Substitutions in an antibody Fv directed at a Pseudomonas ArsR family transcriptional regulator

Target sequence: MPLDLDEIIKALSHPVRRDILHWLKDPAVEFPDQYHSTEHGVCAGQIDQRCGLSQSTVSAHLATLQRAGLVSSQKIGQWHFFQRNEATIQAFLTQMSEEL

Starting Fv sequences: VH: EVKLHQSGAELVNPGASVKISCKAPGYDITRSFFEWVKQRPGHGLEWIGEIAPGNGRTNYNEKFKDKATFTADTSSNTAYMQLSSLTSDDSAVYYCAKGRMRYWGQGTTVTVSS VL: DIELTQSPSSMYASLGERVTITCKASQDISDFLNWFQQKPGKSPKTLIYHAKKLKDGVPSRFSGSGSGQDYSLIISSLEFEDMGIYYCLQAYNLPLTFGGGTKLELK

Structure prediction before any mutation:
Amino acid sequence: MPLDLDEIIKALSHPVRRDILHWLKDPAVEFPDQYHSTEHGVCAGQIDQRCGLSQSTVSAHLATLQRAGLVSSQKIGQWHFFQRNEATIQAFLTQMSEEL
Amino acid sequence: EVKLHQSGAELVNPGASVKISCKAPGYDITRSFFEWVKQRPGHGLEWIGEIAPGNGRTNYNEKFKDKATFTADTSSNTAYMQLSSLTSDDSAVYYCAKGRMRYWGQGTTVTVSS
Amino acid sequence: DIELTQSPSSMYASLGERVTITCKASQDISDFLNWFQQKPGKSPKTLIYHAKKLKDGVPSRFSGSGSGQDYSLIISSLEFEDMGIYYCLQAYNLPLTFGGGTKLELK
């Protein structure tokens, strides 16, 4: 329930993970070829292609973001969908603005 | 409007190979998935597989994994499918599609002579 | 592999008629179903994706319905240009699979 600030800060320390979070703010704009509904988020395959990195590398980045609570995932059929956890992100931003 | 242009019809001998191209001029294919689909006369549509040119990842229908090979050239915005060891069962119209089947090429007819 | 069974395999309909084409999946596919139209000598054209979402530029007389294993494509008022073969596709699991098609002809 409380934020794990150290985990969040570590997750945000990599530019690829920050790019992923940014792209997930507007999935329709950033992933225009995803024909599955974006209501569940963005398929992992769209994310790894957009990164231009291997599936295993991006999976590790997504796992790091998920452990920090910055994204959530849902499996529907064979597809893993990722979306921002806006409650966690907003709570983190609020706490940072108060402490820094 | 997305327009996919496929290479022309092929008449080939059994046992040969053919390489079909699918060009997407004016589009950055590194953010697209390209699907390949087979249609035989009097039959429906079969998904052969897909390629993600941005990182080269492929997924093949197990039925076609020893028949088809996908590649892409991002500098020319072109996806390719090579069909090998051709038999009469490979005579069909082959389509490329982009955007997870939202846009389709015009089709390429492959005829394997008997 | 997930099988899709389309019904009917062919049909005749009159201009202005409401047409319903069905697609039954061998398992629950959670609305991961697309509909395509193919006119003679032409490539397929996407009409509907994710069971009910109309692709941009497709006339509003086309709609999709259903859930789970049972899906339908509906043409509210048939027009001459709607003749052709209609296919469903599931995108729930790989390999992606198509239905056998429904040929729609003018009465």

The site comprised the target's Pro32–Ser37 loop, a helical region and adjoining loop spanning Gly45–Gln55, and the strands and turn spanning Ile76–Phe81. Residues are numbered sequentially along each chain, and those of the Fv are marked heavy-chain or light-chain. All structures and outcomes were computed from models of the interface, and none was measured. Each design was compared with the parent, the best design up to that point.

1. The first design combined heavy-chain p.Asn55Ser with light-chain p.Leu94Phe. The asparagine, in CDR-H2, had hydrogen-bonded to target Asp48 and the Leu53 backbone and packed against Gln49 and Gly52. The CDR-L3 leucine had rested on target Gln78 and Trp79. Interaction was predicted to be disfavoured. No reliable pose emerged, although the shorter serine may have been unable to reach the asparagine's partners.

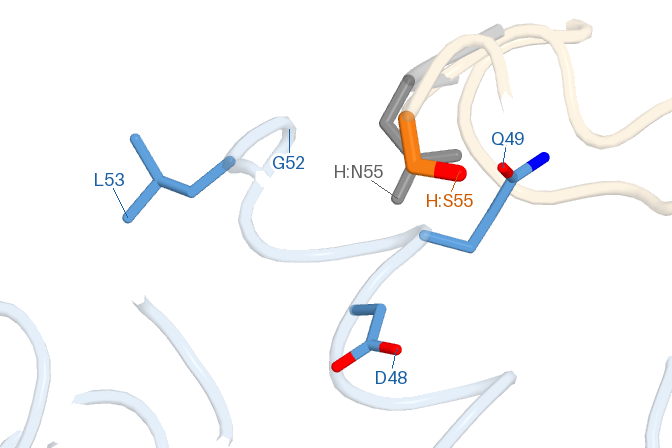
Heavy-chain p.Asn55Ser with target Asp48, Gln49, Gly52 and Leu53; close-ups show the old side chain in gray, the new in orange and target residues in blue. Each close-up shows one of several predicted models, with close polar atoms joined by dashes; some don't hold up in repeat predictions, and the text doesn't count them.

2. Heavy-chain p.Thr30Tyr altered a CDR-H1 residue that grazed target Gln49, while light-chain p.Leu94Glu replaced the leucine on Gln78 and Trp79. The complex was predicted to bind far less tightly than the parent. Its geometry was uncertain, but placing a carboxylate against tryptophan could have carried a desolvation cost.

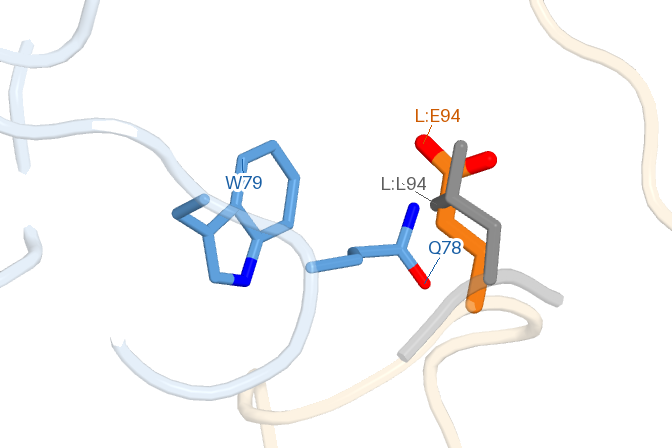
Light-chain p.Leu94Glu with target Gln78 and Trp79.

3. Light-chain p.Tyr49His changed a framework residue packed on target Tyr35, and light-chain p.Leu96Met changed one that skimmed Tyr35 and Trp79. Predicted affinity was roughly maintained, and the parent was kept. The histidine only brushed Tyr35, and the methionine made no stable contact. A new hydrogen bond from light-chain Asn34 to Tyr35 may have offset the lost packing.

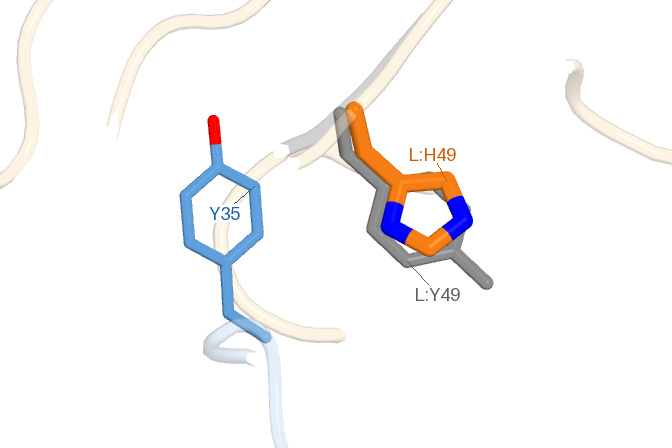
Light-chain p.Tyr49His with target Tyr35.

4. Heavy-chain p.Arg57Lys, at a salt bridge to target Asp48, was paired with light-chain p.Leu94Phe over Gln78 and Trp79. On this prediction, binding was about the same, so neither was retained. Phenylalanine reproduced the leucine's contacts, whereas lysine lost the bridge, which therefore seemed dispensable. The tolerance of phenylalanine here pointed to heavy-chain p.Asn55Ser as the likelier liability in design 1.

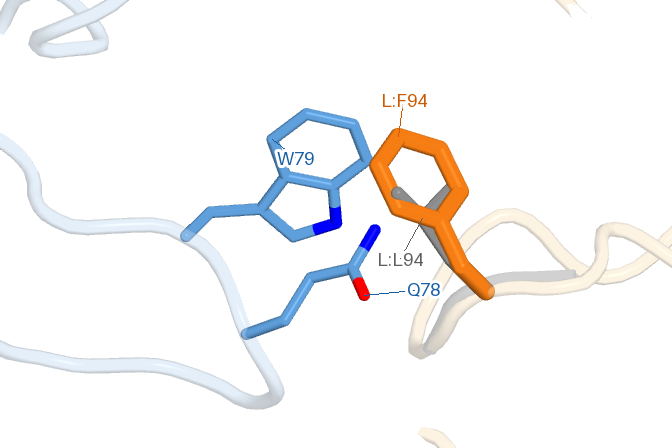
Light-chain p.Leu94Phe with target Gln78 and Trp79.

5. Light-chain p.Ala91Met and p.Asn93Tyr both lay in CDR-L3. The alanine had packed on target Tyr35, with backbone hydrogen bonds to His36 and Trp79, and the asparagine had bonded to the Gln78 backbone. Interaction was predicted to be favoured, and this design became the parent. Methionine kept the Tyr35 packing and Trp79 bond, while tyrosine lay against Gly77 and Gln78. The larger side chains probably buried more surface, though their contributions could not be separated.

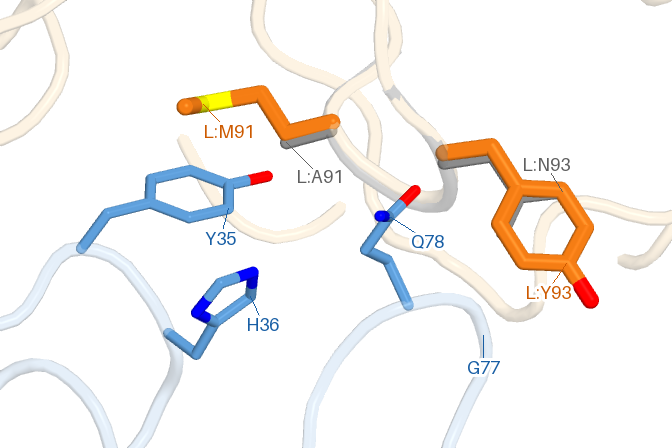
Light-chain p.Ala91Met and p.Asn93Tyr with target Tyr35, His36, Gly77 and Gln78.

6. Heavy-chain p.Arg100Gly removed a CDR-H3 side chain packed on target Tyr35 and Trp79, and light-chain p.Lys53Pro replaced a CDR-L2 residue hydrogen-bonded to Ser37. The modelled complex bound more tightly than the parent, and both substitutions were carried forward. Neither new residue made substantial contact, but light-chain Tyr49 gained packing on Tyr35. Removing the arginine may have relieved crowding, or proline may have stiffened its loop.

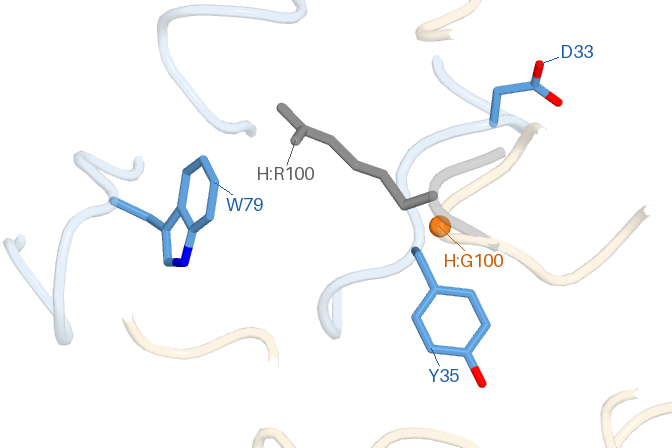
Heavy-chain p.Arg100Gly with target Asp33, Tyr35 and Trp79.

7. Heavy-chain p.Pro53Asp, at the margin of target Gln49, accompanied light-chain p.Phe32Met, whose CDR-L1 ring had contacted His36, Ile76, Trp79 and Phe81. Predicted affinity worsened greatly, and the complex could not be modelled with confidence. A flexible methionine may have fitted this largely aromatic patch poorly, although losing the proline could also have loosened CDR-H2.

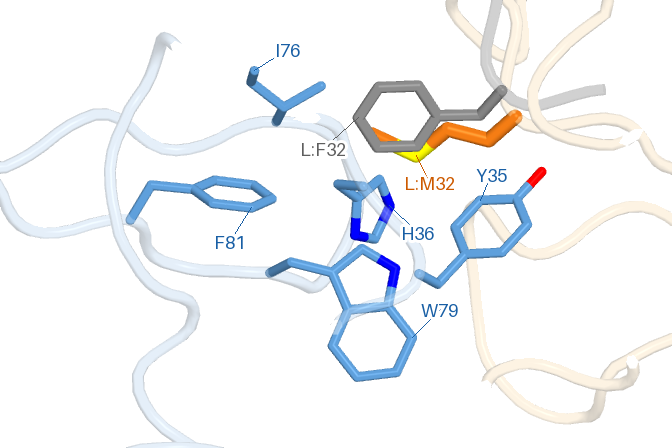
Light-chain p.Phe32Met with target Tyr35, His36, Ile76, Trp79 and Phe81.

8. Heavy-chain p.Ser32Thr and p.Gly100Ser each added a little bulk. The serine had hydrogen-bonded to target Asp33 and, through the backbone, Gln49; the glycine had grazed Asp33 and Tyr35. Binding was predicted to be weaker. Threonine kept both bonds and packed on Asp33, and the new serine packed on Tyr35, but light-chain Met91 lost a backbone bond to His36 present in the parent. The added atoms may have displaced the target loop.

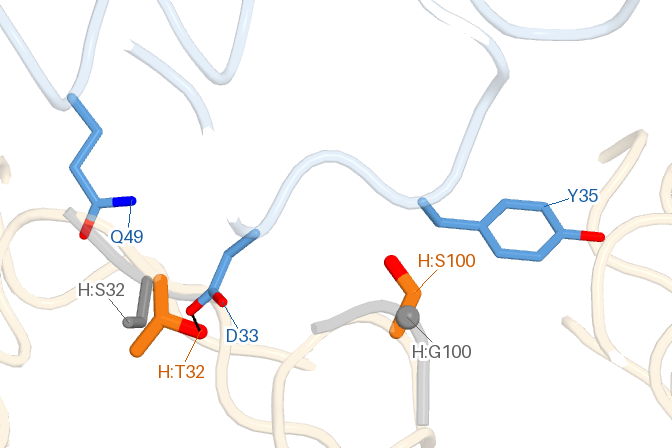
Heavy-chain p.Ser32Thr and p.Gly100Ser with target Asp33, Tyr35 and Gln49.

9. Heavy-chain p.Arg102Gln replaced a hydrogen-bond donor to the target Pro32 backbone, and light-chain p.Tyr93Gln replaced the ring on Gly77 and Gln78. The model disfavoured interaction under this variant. The heavy-chain glutamine packed on Tyr35 without the Pro32 bond, and the light-chain glutamine reached only Gln78. Either loss could have been responsible.

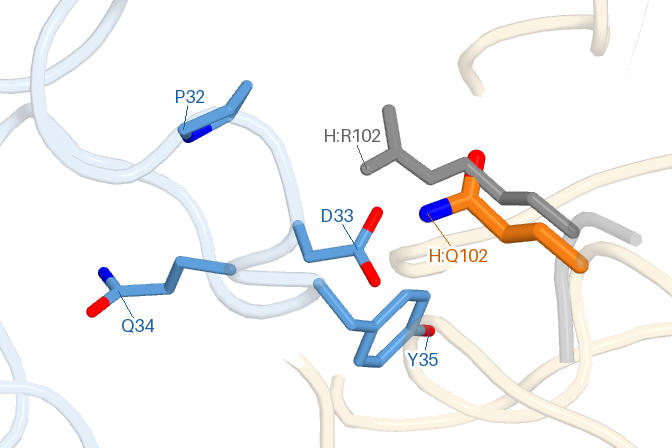
Heavy-chain p.Arg102Gln with target Pro32, Asp33, Gln34 and Tyr35.

10. Heavy-chain p.Phe33Trp enlarged a ring lying on target Gly45 and Gln46, while light-chain p.Asn34Ser shortened a residue that packed on and hydrogen-bonded to Tyr35. The complex was expected to bind about as tightly as the parent, which was retained. Tryptophan packed on Gly45 and bonded to its backbone, and heavy-chain Asn55 gained bonds to Asp48. These gains perhaps balanced the serine's loss of contact.

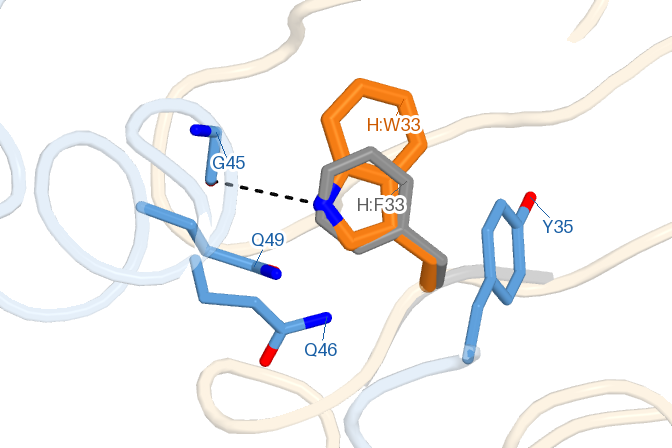
Heavy-chain p.Phe33Trp with target Tyr35, Gly45, Gln46 and Gln49.

11. Heavy-chain p.Gly99Ser, in light contact with target Asp33 and Tyr35, was combined with light-chain p.Tyr93Trp over Gly77 and Gln78. Computed affinity was essentially unchanged, and the parent stood. Serine packed on Asp33, while tryptophan preserved the tyrosine's packing and added a hydrogen bond to Gln78. Either aromatic ring apparently suited this turn.

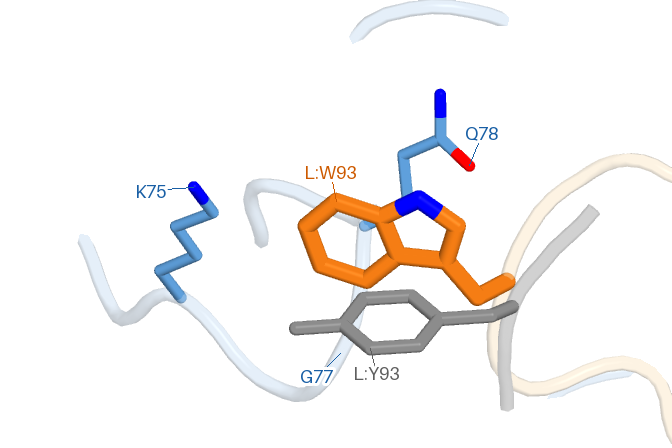
Light-chain p.Tyr93Trp with target Lys75, Gly77 and Gln78.

12. Heavy-chain p.Thr30Lys, at the edge of target Gln49, accompanied light-chain p.Met91Trp, which replaced the residue packed on Tyr35 and backbone-bonded to His36 and Trp79. The prediction was for weaker binding. Lysine remained peripheral. Tryptophan packed on Tyr35 and His36 but lost the His36 bond, and light-chain Tyr49 lost its Tyr35 packing, suggesting that the indole was too bulky.

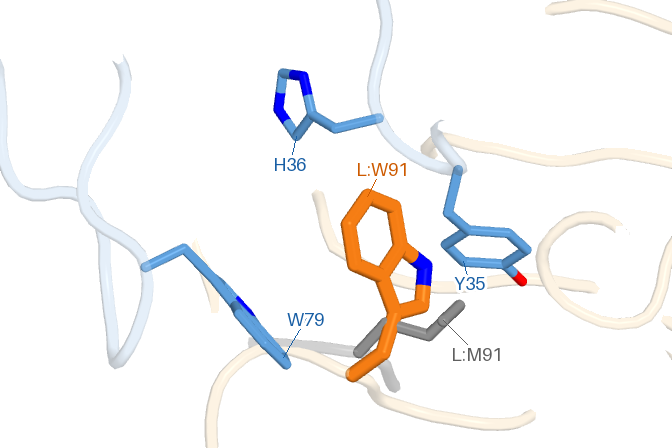
Light-chain p.Met91Trp with target Tyr35, His36 and Trp79.

13. Heavy-chain p.Gly99Tyr replaced the glycine beside target Asp33 and Tyr35, and light-chain p.Leu94Lys replaced the leucine on Gln78 and Trp79. Interaction was predicted to be strongly disfavoured. Tyrosine packed on Asp33, lysine kept the leucine's contacts, and light-chain Tyr49 lost its packing on Tyr35. These changes hardly explained so large an effect; crowding by the ring or partial burial of the charge may have contributed.

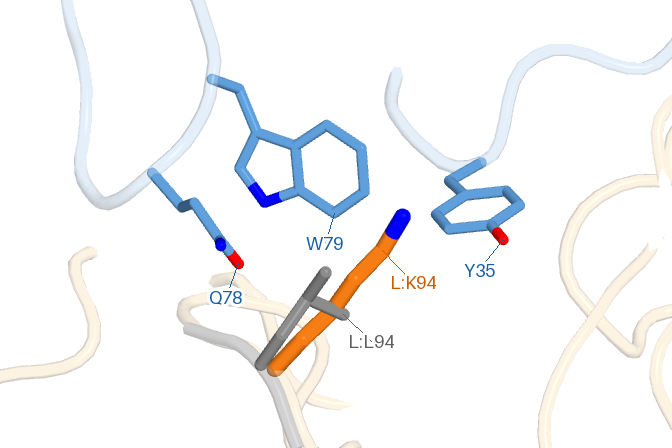
Light-chain p.Leu94Lys with target Tyr35, Gln78 and Trp79.

14. Light-chain p.Tyr92Asp and p.Tyr93Arg exchanged adjacent rings for charges. The first ring had covered target Ile76 and Gly77, and the second Gly77 and Gln78. The modelled complex bound less tightly than the parent. Aspartate hydrogen-bonded to Gln78 and Trp79 without packing, arginine packed only on Gln78, and light-chain Leu94 lost its contacts. The rings had probably helped seat CDR-L3 against the turn.

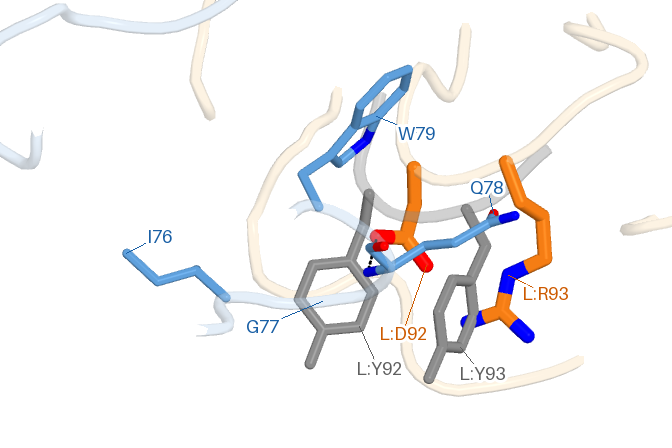
Light-chain p.Tyr92Asp and p.Tyr93Arg with target Ile76, Gly77, Gln78 and Trp79.

15. Heavy-chain p.Ser32Arg replaced the serine bonded to target Asp33 and Gln49, and heavy-chain p.Gly99His replaced the glycine bordering Asp33 and Tyr35. Predicted affinity fell sharply, and no dependable pose was found. Although arginine could in principle pair with Asp33, the space may have been too narrow for these larger side chains.

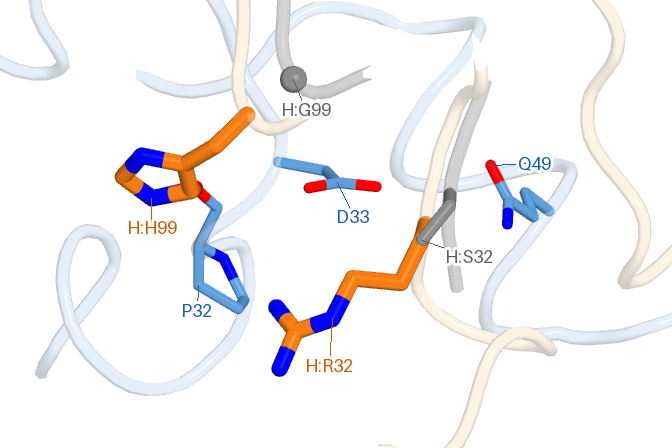
Heavy-chain p.Ser32Arg and p.Gly99His with target Pro32, Asp33 and Gln49.

Design 6 was the best overall, carrying heavy-chain p.Arg100Gly and light-chain p.Lys53Pro, p.Ala91Met and p.Asn93Tyr. It was predicted to bind far better than the starting Fv, with moderate confidence in the interface.

Final Fv sequences: VH: EVKLHQSGAELVNPGASVKISCKAPGYDITRSFFEWVKQRPGHGLEWIGEIAPGNGRTNYNEKFKDKATFTADTSSNTAYMQLSSLTSDDSAVYYCAKGGMRYWGQGTTVTVSS VL: DIELTQSPSSMYASLGERVTITCKASQDISDFLNWFQQKPGKSPKTLIYHAKPLKDGVPSRFSGSGSGQDYSLIISSLEFEDMGIYYCLQMYYLPLTFGGGTKLELK

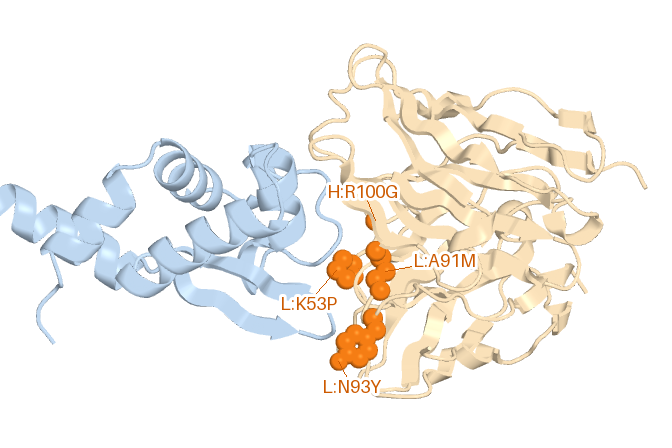
The final complex, with the target in pale blue, the Fv in pale orange and side chains differing from the start as orange spheres.

Because substitutions came in pairs, preferences at single positions remained inferences. Against target Tyr35, His36 and Ile76–Phe81, the predictions favoured a hydrophobic light-chain surface: Phe32, Tyr92, tyrosine or tryptophan at 93, leucine or phenylalanine at 94, and methionine rather than tryptophan at 91. Around target Pro32–Tyr35, they favoured small heavy-chain residues (Ser32, glycine or serine at 99, and Gly100), alongside Lys98 pairing with Asp33 and Arg102 bonding to the Pro32 backbone. Along target Gly45–Leu53, they favoured an aromatic ring at heavy-chain 33 and the amide of heavy-chain Asn55. The predictions argued against charges at light-chain 92–94 and bulk at heavy-chain 32 and 99.